Biochemist: Which surface of the target, an Lrp/AsnC family transcriptional regulator from Pseudomonadota, does this antibody Fv cover?

The target sequence is: MQNLEDSGVITKRVALLDPDKLNIGVTVFVRIKTNQHTYEWLDNFAKGIEKIDEVIELYRMSGDIDYLLRVVVPDIQGFDAVYKRLISIADLADVSSNFAMEKIKYTTKLPLNYAG

The starting Fv is: VH: EVQLVESGGGLVQPGGSLRLSCAASGFNFSLFGMNWVRQAPGKGLEWVGEIEAKFFSYTTHYAESVKGRFTISRDDSKNSLYLQMNSLKTEDTAVYYCAREPPIGGTNPDNPNFDAPWGQGTTVTVSS VL: DIVMTQTPLSLSVTPGQPASISCKSSQSLAYNDDITLLNWVLQKPGQSPQRLIYEASNRDSGVPDRFSGSGSGTDFTLKISRVEAEDVGVYYCMQSLGLLTFGQGTKLEIK

Backbone model:
């Protein structure tokens, strides 16, 4: 344990929380397209996203979409509010979403076999 | 520049119909909910109804005073909002405005997506 | 529906003097701890409405700093520190937490 922390392999220690008991059991994956591809645009967008606590992941994507968000909310009304905040941050070309209907596999346990 | 321009107003007899249009420009229309608001002569502002953005499947809501008589629609490919008014009454006489639903939590007042634009209005007169 | 109540309904002010308009809502307009969805809208004579104040206290771009909004929960105030002739019109509070609703309006006139 301590050797893994000293080397930086262990970065943090956190509790795993039950999102249903926190009333954030609805997960939404939000897909974003933009016509703006400058670093200035991305910096503004990322800073705006950091202010939205319901957005717990942001990825810059390859392929047909530019960014992917993972959003946790109590219900559809809670997500409506997140959407309205999203469109205030930056100029977006398209926003679409998929609700996660069932969590079949989710883990923070990383595979260790690839470490040299 | 963000703009909203209403048209289609005019004089109509009670029981008649009119269709109002609102042309939008300068922003990505499909991202925003839209509202119709009216103002009778010498009176205050009264919400008529809304149509939500594409993201929310264009769901509509109406004030009780117009439910069943008015229908809000939009065509995102034409950047246009519509209000179909049927079975018009003298009480429907007003200036009709379209307004874009304001976003929430904006910190940059210069961002045009944060604006809350209103159109110039179009006048509907229902009179015998 | 969220009912919005404005007072006064009419206000006559000598140029250079302050003005104050009160707005009360039938329920809290707090969206969260930081954001309250109360707006102030001005309709000048012969013009369409335009927003002056958003989220209770923030001025829109181009709005003079003599306009200030305050309040939280259900009680809100718009203040004009020094009324000018161009401020004439009807002021509405408007909530955007639910389906849009407006106060009755306050007509501001110059004495």

Structural biologist: It covers a helix bearing Phe79, Tyr83, Lys84 and Arg85, the following loop, and a strand around Val95. Numbering is sequential along each chain; antibody residues are marked VH or VL, and unmarked residues are the target's. Every structure and outcome here is computed, and none comes from measurement.

Biochemist: What does VH p.Ala53Leu do?

Structural biologist: This CDR-H2 alanine only grazes Tyr83. The mutation is predicted to be neutral, so the starting Fv remains the parent sequence. Leucine rests against Tyr83, but VH Phe55 gives up Tyr83, Val95 and Ser96 while reaching Phe99. Gains and losses may cancel.

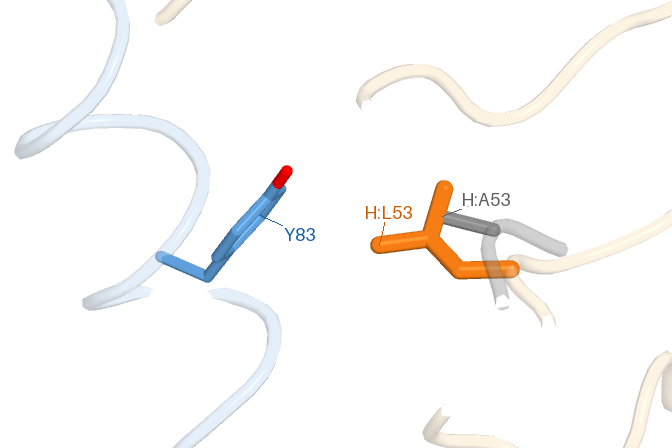
VH p.Ala53Leu beside target Tyr83, with the old binder laid onto the new pose, the old side chain gray, the new one orange and the target residue blue. Each close-up shows one of several predicted models, with close polar atoms joined by dashes; the text follows the consensus of the predictions, so the two can differ.

Biochemist: And methionine there, VH p.Ala53Met?

Structural biologist: It replaces the same alanine at the edge of Tyr83, and the variant underperforms in silico. No reliable pose emerges, so contacts cannot explain why methionine differs from leucine.

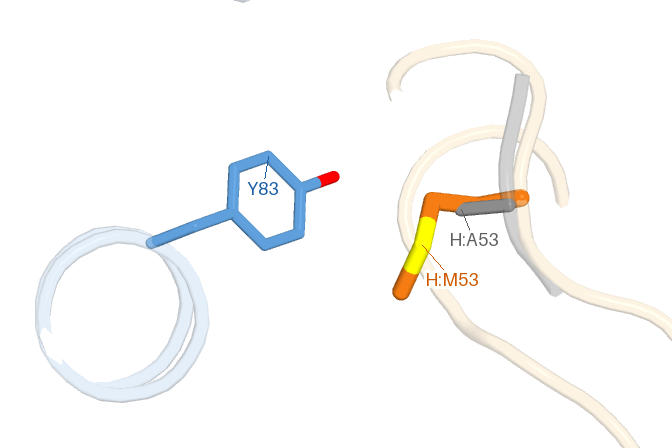
VH p.Ala53Met beside target Tyr83.

Biochemist: What about VH p.Glu52Gln + VH p.Asn113Gln?

Structural biologist: VH Glu52 has no stable contact with the target, while VH Asn113, in CDR-H3, hydrogen-bonds to the Ala90 backbone. Predicted affinity increases, and this variant becomes the parent sequence. VH Gln52 still has no steady partner, and VH Gln113 lies against Asp91. Either that contact or the removal of a negative charge could help, but the pair does not separate them.

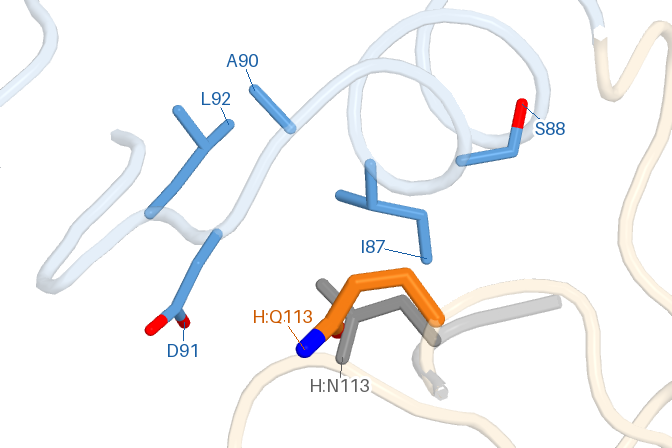
VH p.Asn113Gln with target Ala90, Asp91 and their neighbours.

Biochemist: How does VH p.Phe56Lys + VL p.Asn32Asp fare?

Structural biologist: VH Phe56, in CDR-H2, sits against Asp80 and Tyr83, and VL Asn32, in CDR-L1, brushes Arg85. The variant is far less likely to bind, by the model, and cannot be placed with confidence. Losing the aromatic packing is a plausible cause, although either mutation could be responsible.

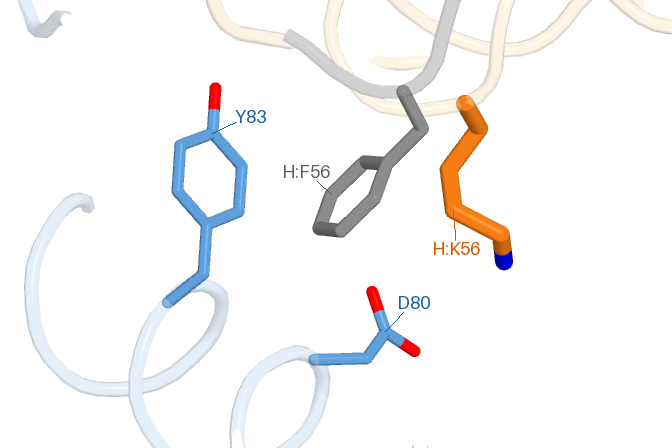
VH p.Phe56Lys with target Asp80 and Tyr83.

Biochemist: What happens with VH p.Phe32Lys?

Structural biologist: This CDR-H1 phenylalanine leans on Ile87. Predicted affinity is about the same, and the parent sequence stays. Lysine also contacts Ile87, presumably through the hydrocarbon part of its side chain, so a ring seems unnecessary. Elsewhere, VH Phe55 loses its strand contacts and VH Phe56 gains one with Lys84.

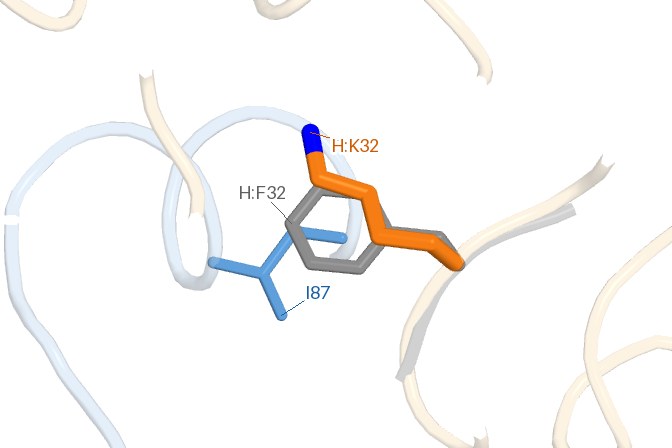
VH p.Phe32Lys next to target Ile87.

Biochemist: And VH p.Phe55Pro?

Structural biologist: This CDR-H2 ring spans Phe79 and Tyr83 on the helix and Val95, Ser96 and Ser97 on the strand. The variant is predicted to bind better and becomes the parent sequence. Proline keeps Tyr83 and Val95, and its backbone hydrogen-bonds to Ser97. VH Lys54 gains a salt bridge with Asp94 and VH Phe56 reaches Phe79, though VH Gln113 leaves Asp91. A compact residue that restricts the backbone probably lets the whole loop sit more snugly.

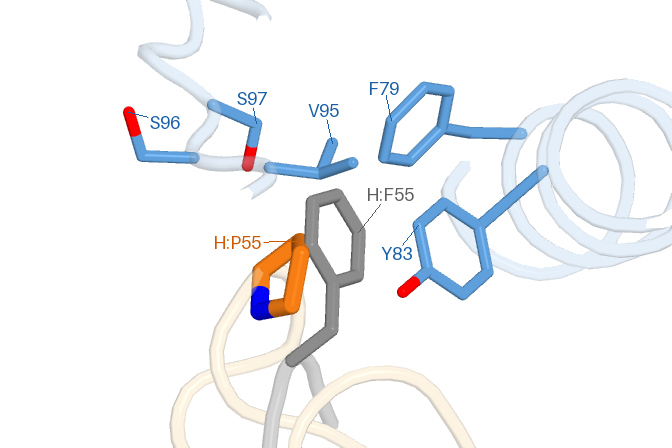
VH p.Phe55Pro among target Phe79, Tyr83, Val95, Ser96 and Ser97.

Biochemist: What does proline do in CDR-H3, as VH p.Ile104Pro?

Structural biologist: The isoleucine touches Ala81, Lys84 and Arg85, and its backbone hydrogen-bonds to Ser88 and the Lys84 backbone. This mutation is predicted to be deleterious. Proline retains only the packing against Lys84. It lacks both isoleucine's reach and a backbone amide hydrogen, which likely costs more than a new bond from VL Tyr31 to the Ala81 backbone returns.

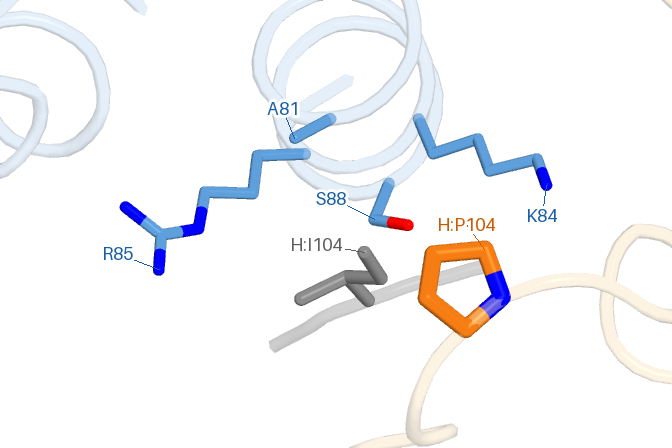
VH p.Ile104Pro with target Ala81, Lys84, Arg85 and Ser88.

Biochemist: How about VH p.Gly33His?

Structural biologist: This CDR-H1 glycine makes no consistent contact. The variant outperforms the parent sequence in silico and takes its place. Histidine hydrogen-bonds to Asp80 and settles against Tyr83. A ring that is both aromatic and polar seems well suited to a spot where a carboxylate adjoins a tyrosine.

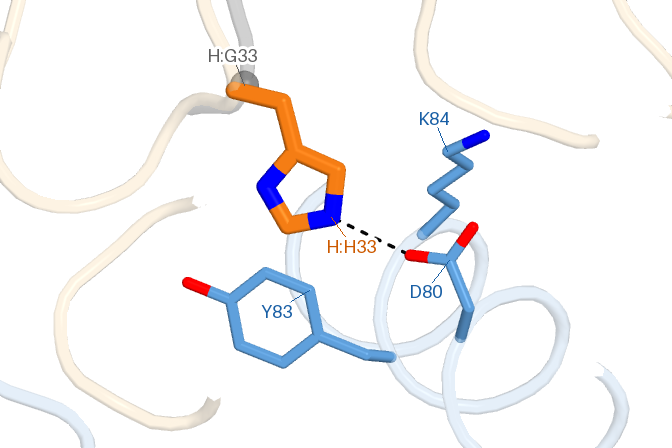
VH p.Gly33His with target Asp80, Tyr83 and Lys84.

Biochemist: What about the reversion VH p.Gln113Asn?

Structural biologist: In the current parent sequence, the glutamine hydrogen-bonds to the backbone at Ile87 and Ala90. Reverting is predicted to be neutral, so glutamine stays. Asparagine keeps the Ile87 bond, and VH Asn111 gains one to the Ser88 backbone. This hints that VH p.Glu52Gln mattered in the earlier pair, though the surrounding sequence has since changed.

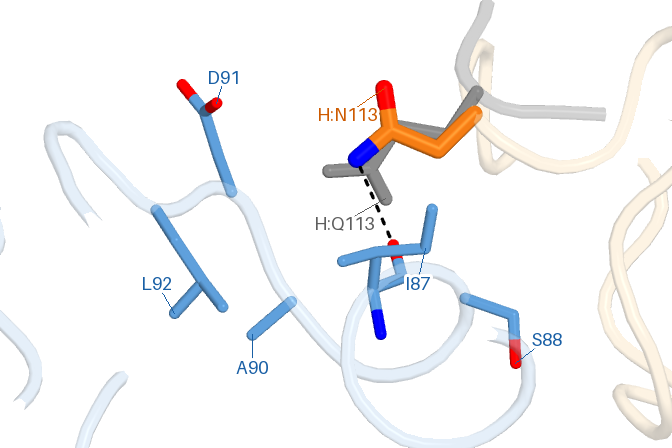
VH p.Gln113Asn with target Ile87, Ser88, Ala90 and nearby residues.

Biochemist: And in CDR-L3, VL p.Gly98Thr?

Structural biologist: The glycine has no lasting contact with the target. The variant is about as likely to bind, by the model, and is not carried forward. Threonine adds a hydrogen bond to Gln77, which may do little more than replace bonds to water.

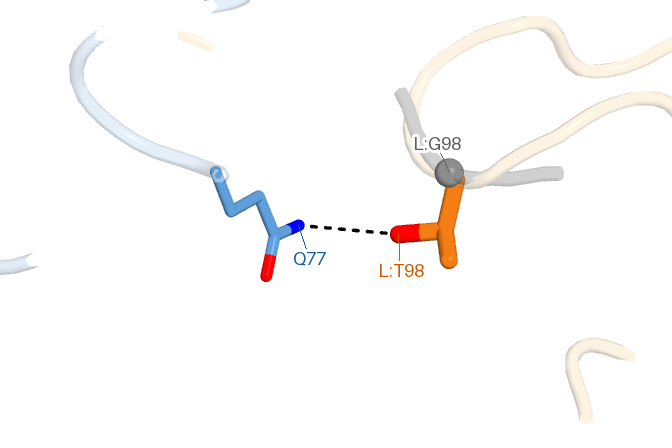
VL p.Gly98Thr beside target Gln77.

Biochemist: What comes of VH p.Leu31Asp + VL p.Tyr31Asn?

Structural biologist: VH Leu31, in CDR-H1, nestles against Leu92, Asp94 and Val95, with a backbone hydrogen bond to Tyr83. VL Tyr31, in CDR-L1, covers Ala81 and Arg85 and hydrogen-bonds to the latter. Predicted affinity decreases. The aspartate keeps the Tyr83 bond and adds one to the Leu92 backbone, but loses Asp94 and Val95 and sits near the like charge of Asp91. The asparagine merely skims Ala81. VL Asp33 gains a salt bridge to Arg85 while approaching Glu54. Lost packing and repulsion probably dominate, but neither mutation can be blamed alone.

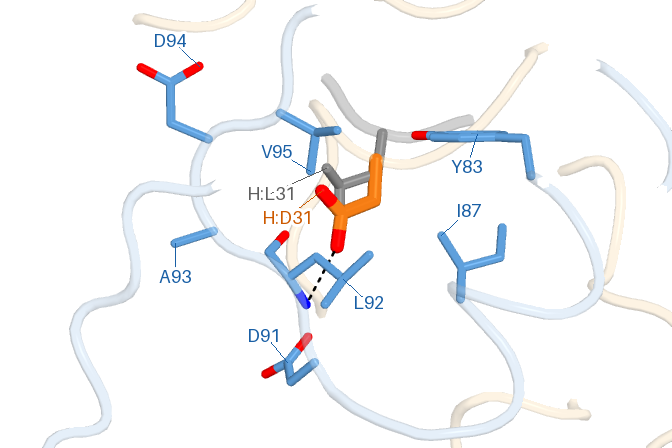
VH p.Leu31Asp with target Tyr83, Ile87 and Asp91 through Val95.

Biochemist: What does VH p.Ala53Trp do?

Structural biologist: The alanine now sits directly against Tyr83. With tryptophan, the variant is predicted to bind much worse. There is no trustworthy pose to inspect, so crowding is only a guess. Since leucine is tolerated in an earlier parent sequence and methionine is not, shape may matter as well as size.

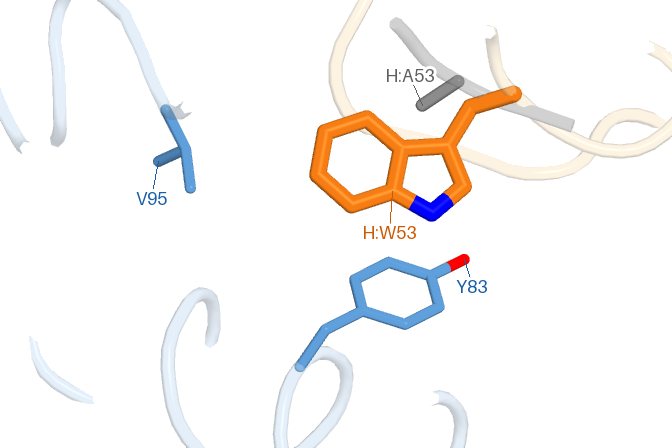
VH p.Ala53Trp with target Tyr83 and Val95.

Biochemist: And VH p.Pro55Phe + VL p.Ile35Val?

Structural biologist: The proline contacts Tyr83, Val95 and Ser96 and bonds through its backbone to Ser97; VL Ile35, in CDR-L1, just reaches Arg85. This variant underperforms by a wide margin in silico. Phenylalanine touches Phe79, Ser96 and Ser97 without that hydrogen bond, and valine makes no steady contact. The salt bridge from VH Lys54 to Asp94 disappears, as does the backbone bond from VH Ile104 to Lys84. That fits proline helping to seat the Fv, although the VL mutation may contribute.

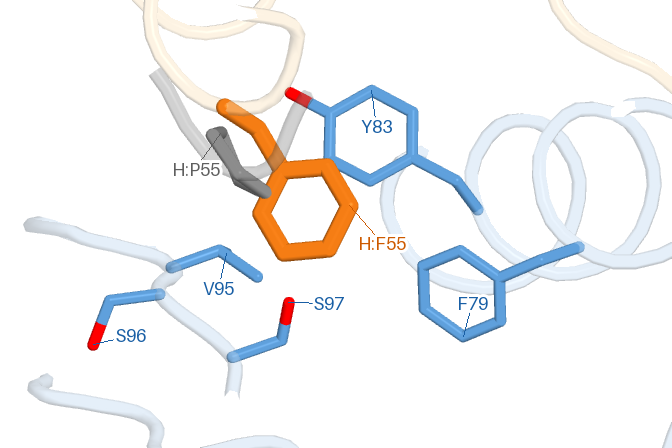
VH p.Pro55Phe among target Phe79, Tyr83, Val95, Ser96 and Ser97.

Biochemist: How does VH p.Phe56Val compare?

Structural biologist: Here the ring lies across Ile76, Phe79, Asp80 and Tyr83. Valine makes the Fv less likely to bind, by the model. It keeps the other partners but misses Phe79. VH Gln52 gains a hydrogen bond to Asp80, while VL Tyr31 loses its bond to Arg85. The short, branched side chain probably covers too little of this largely hydrophobic patch.

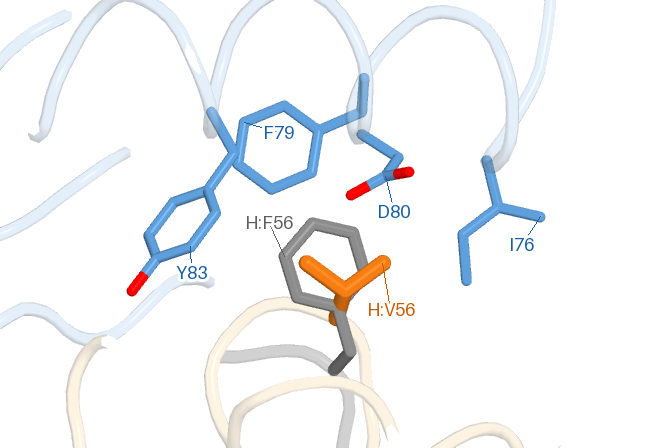
VH p.Phe56Val with target Ile76, Phe79, Asp80 and Tyr83.

Biochemist: What about VH p.Gln113Tyr?

Structural biologist: This replaces the glutamine bonded to the Ile87 and Ala90 backbone. Predicted affinity hardly moves, and the parent sequence is unchanged. Tyrosine instead rests on Asp91 and hydrogen-bonds to it. The position appears to accept several neutral polar side chains, each finding a partner.

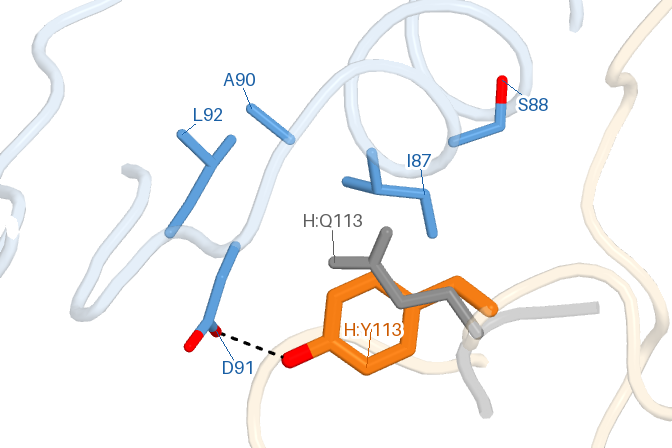
VH p.Gln113Tyr with target Ile87, Ala90, Asp91 and their neighbours.

Biochemist: And VH p.Asn28Leu?

Structural biologist: This CDR-H1 asparagine hydrogen-bonds to the backbone of Leu92 and Ala93. The variant is predicted to bind worse. Leucine touches Ala93, but its side chain cannot form hydrogen bonds, which suggests that this stretch of backbone needs a polar partner.

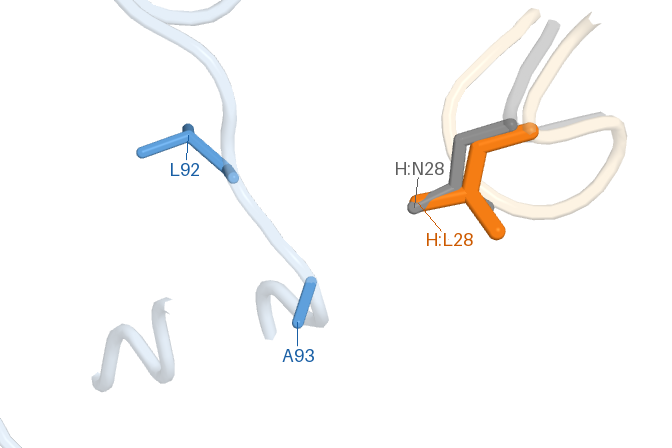
VH p.Asn28Leu beside target Leu92 and Ala93.

Biochemist: What happens with VH p.Phe32Gly + VH p.Phe56Met?

Structural biologist: VH Phe32 leans on Ile87, and VH Phe56 covers Ile76, Phe79, Asp80 and Tyr83. Together the mutations are predicted to be neutral, and they are not kept. Glycine leaves Ile87 and only grazes Tyr83, while methionine holds Ile76, Phe79 and Asp80. Unlike valine, it reaches Phe79, which may explain the tolerance. New bonds from VH Asn111 to the Ile87 and Ser88 backbone could also mask a cost.

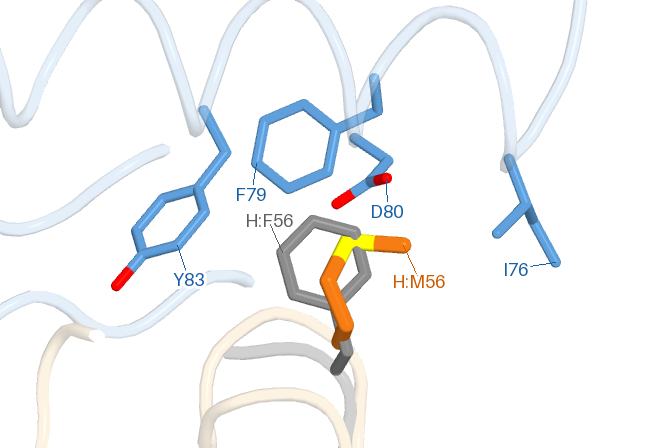
VH p.Phe56Met with target Ile76, Phe79, Asp80 and Tyr83.

Biochemist: Which design comes out best overall?

Structural biologist: The one carrying VH p.Gly33His + VH p.Glu52Gln + VH p.Phe55Pro + VH p.Asn113Gln, with VL unchanged. It is predicted to bind far better than the starting Fv, though confidence in its modelled interface is only moderate.

Its sequence is: VH: EVQLVESGGGLVQPGGSLRLSCAASGFNFSLFHMNWVRQAPGKGLEWVGEIQAKPFSYTTHYAESVKGRFTISRDDSKNSLYLQMNSLKTEDTAVYYCAREPPIGGTNPDNPQFDAPWGQGTTVTVSS VL: DIVMTQTPLSLSVTPGQPASISCKSSQSLAYNDDITLLNWVLQKPGQSPQRLIYEASNRDSGVPDRFSGSGSGTDFTLKISRVEAEDVGVYYCMQSLGLLTFGQGTKLEIK

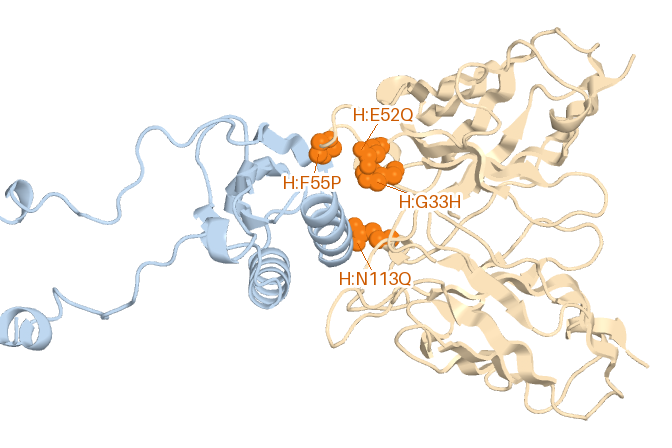
The whole final complex, with the target pale blue, the binder pale orange and side chains that differ from the start as orange spheres.

Biochemist: So what does this target want from a binder?

Structural biologist: The predictions favor surrounding Tyr83 while engaging both helix and strand. The clearest gains come from histidine at VH 33, bonded to Asp80, and proline at VH 55, which seems to let VH Lys54 pair with Asp94. They also favor a hydrophobic side chain at VH 56 long enough to reach Phe79, asparagine at VH 28 for the target's backbone, and isoleucine at VH 104 with its backbone free to hydrogen-bond. VH Leu31 and VL Tyr31 look worth keeping, though they are only varied together. VH Glu101 forms a salt bridge with Lys84, but its importance is untested.

VH 32, VH 113 and VL 98 appear tolerant, and new contacts there bring no clear predicted gain. The predictions argue against methionine or tryptophan at VH 53, where alanine suffices, and against valine at VH 56, proline at VH 104 and leucine at VH 28. With less certainty, they also disfavor putting a charge in place of the hydrophobic side chains at VH 31 and VH 56.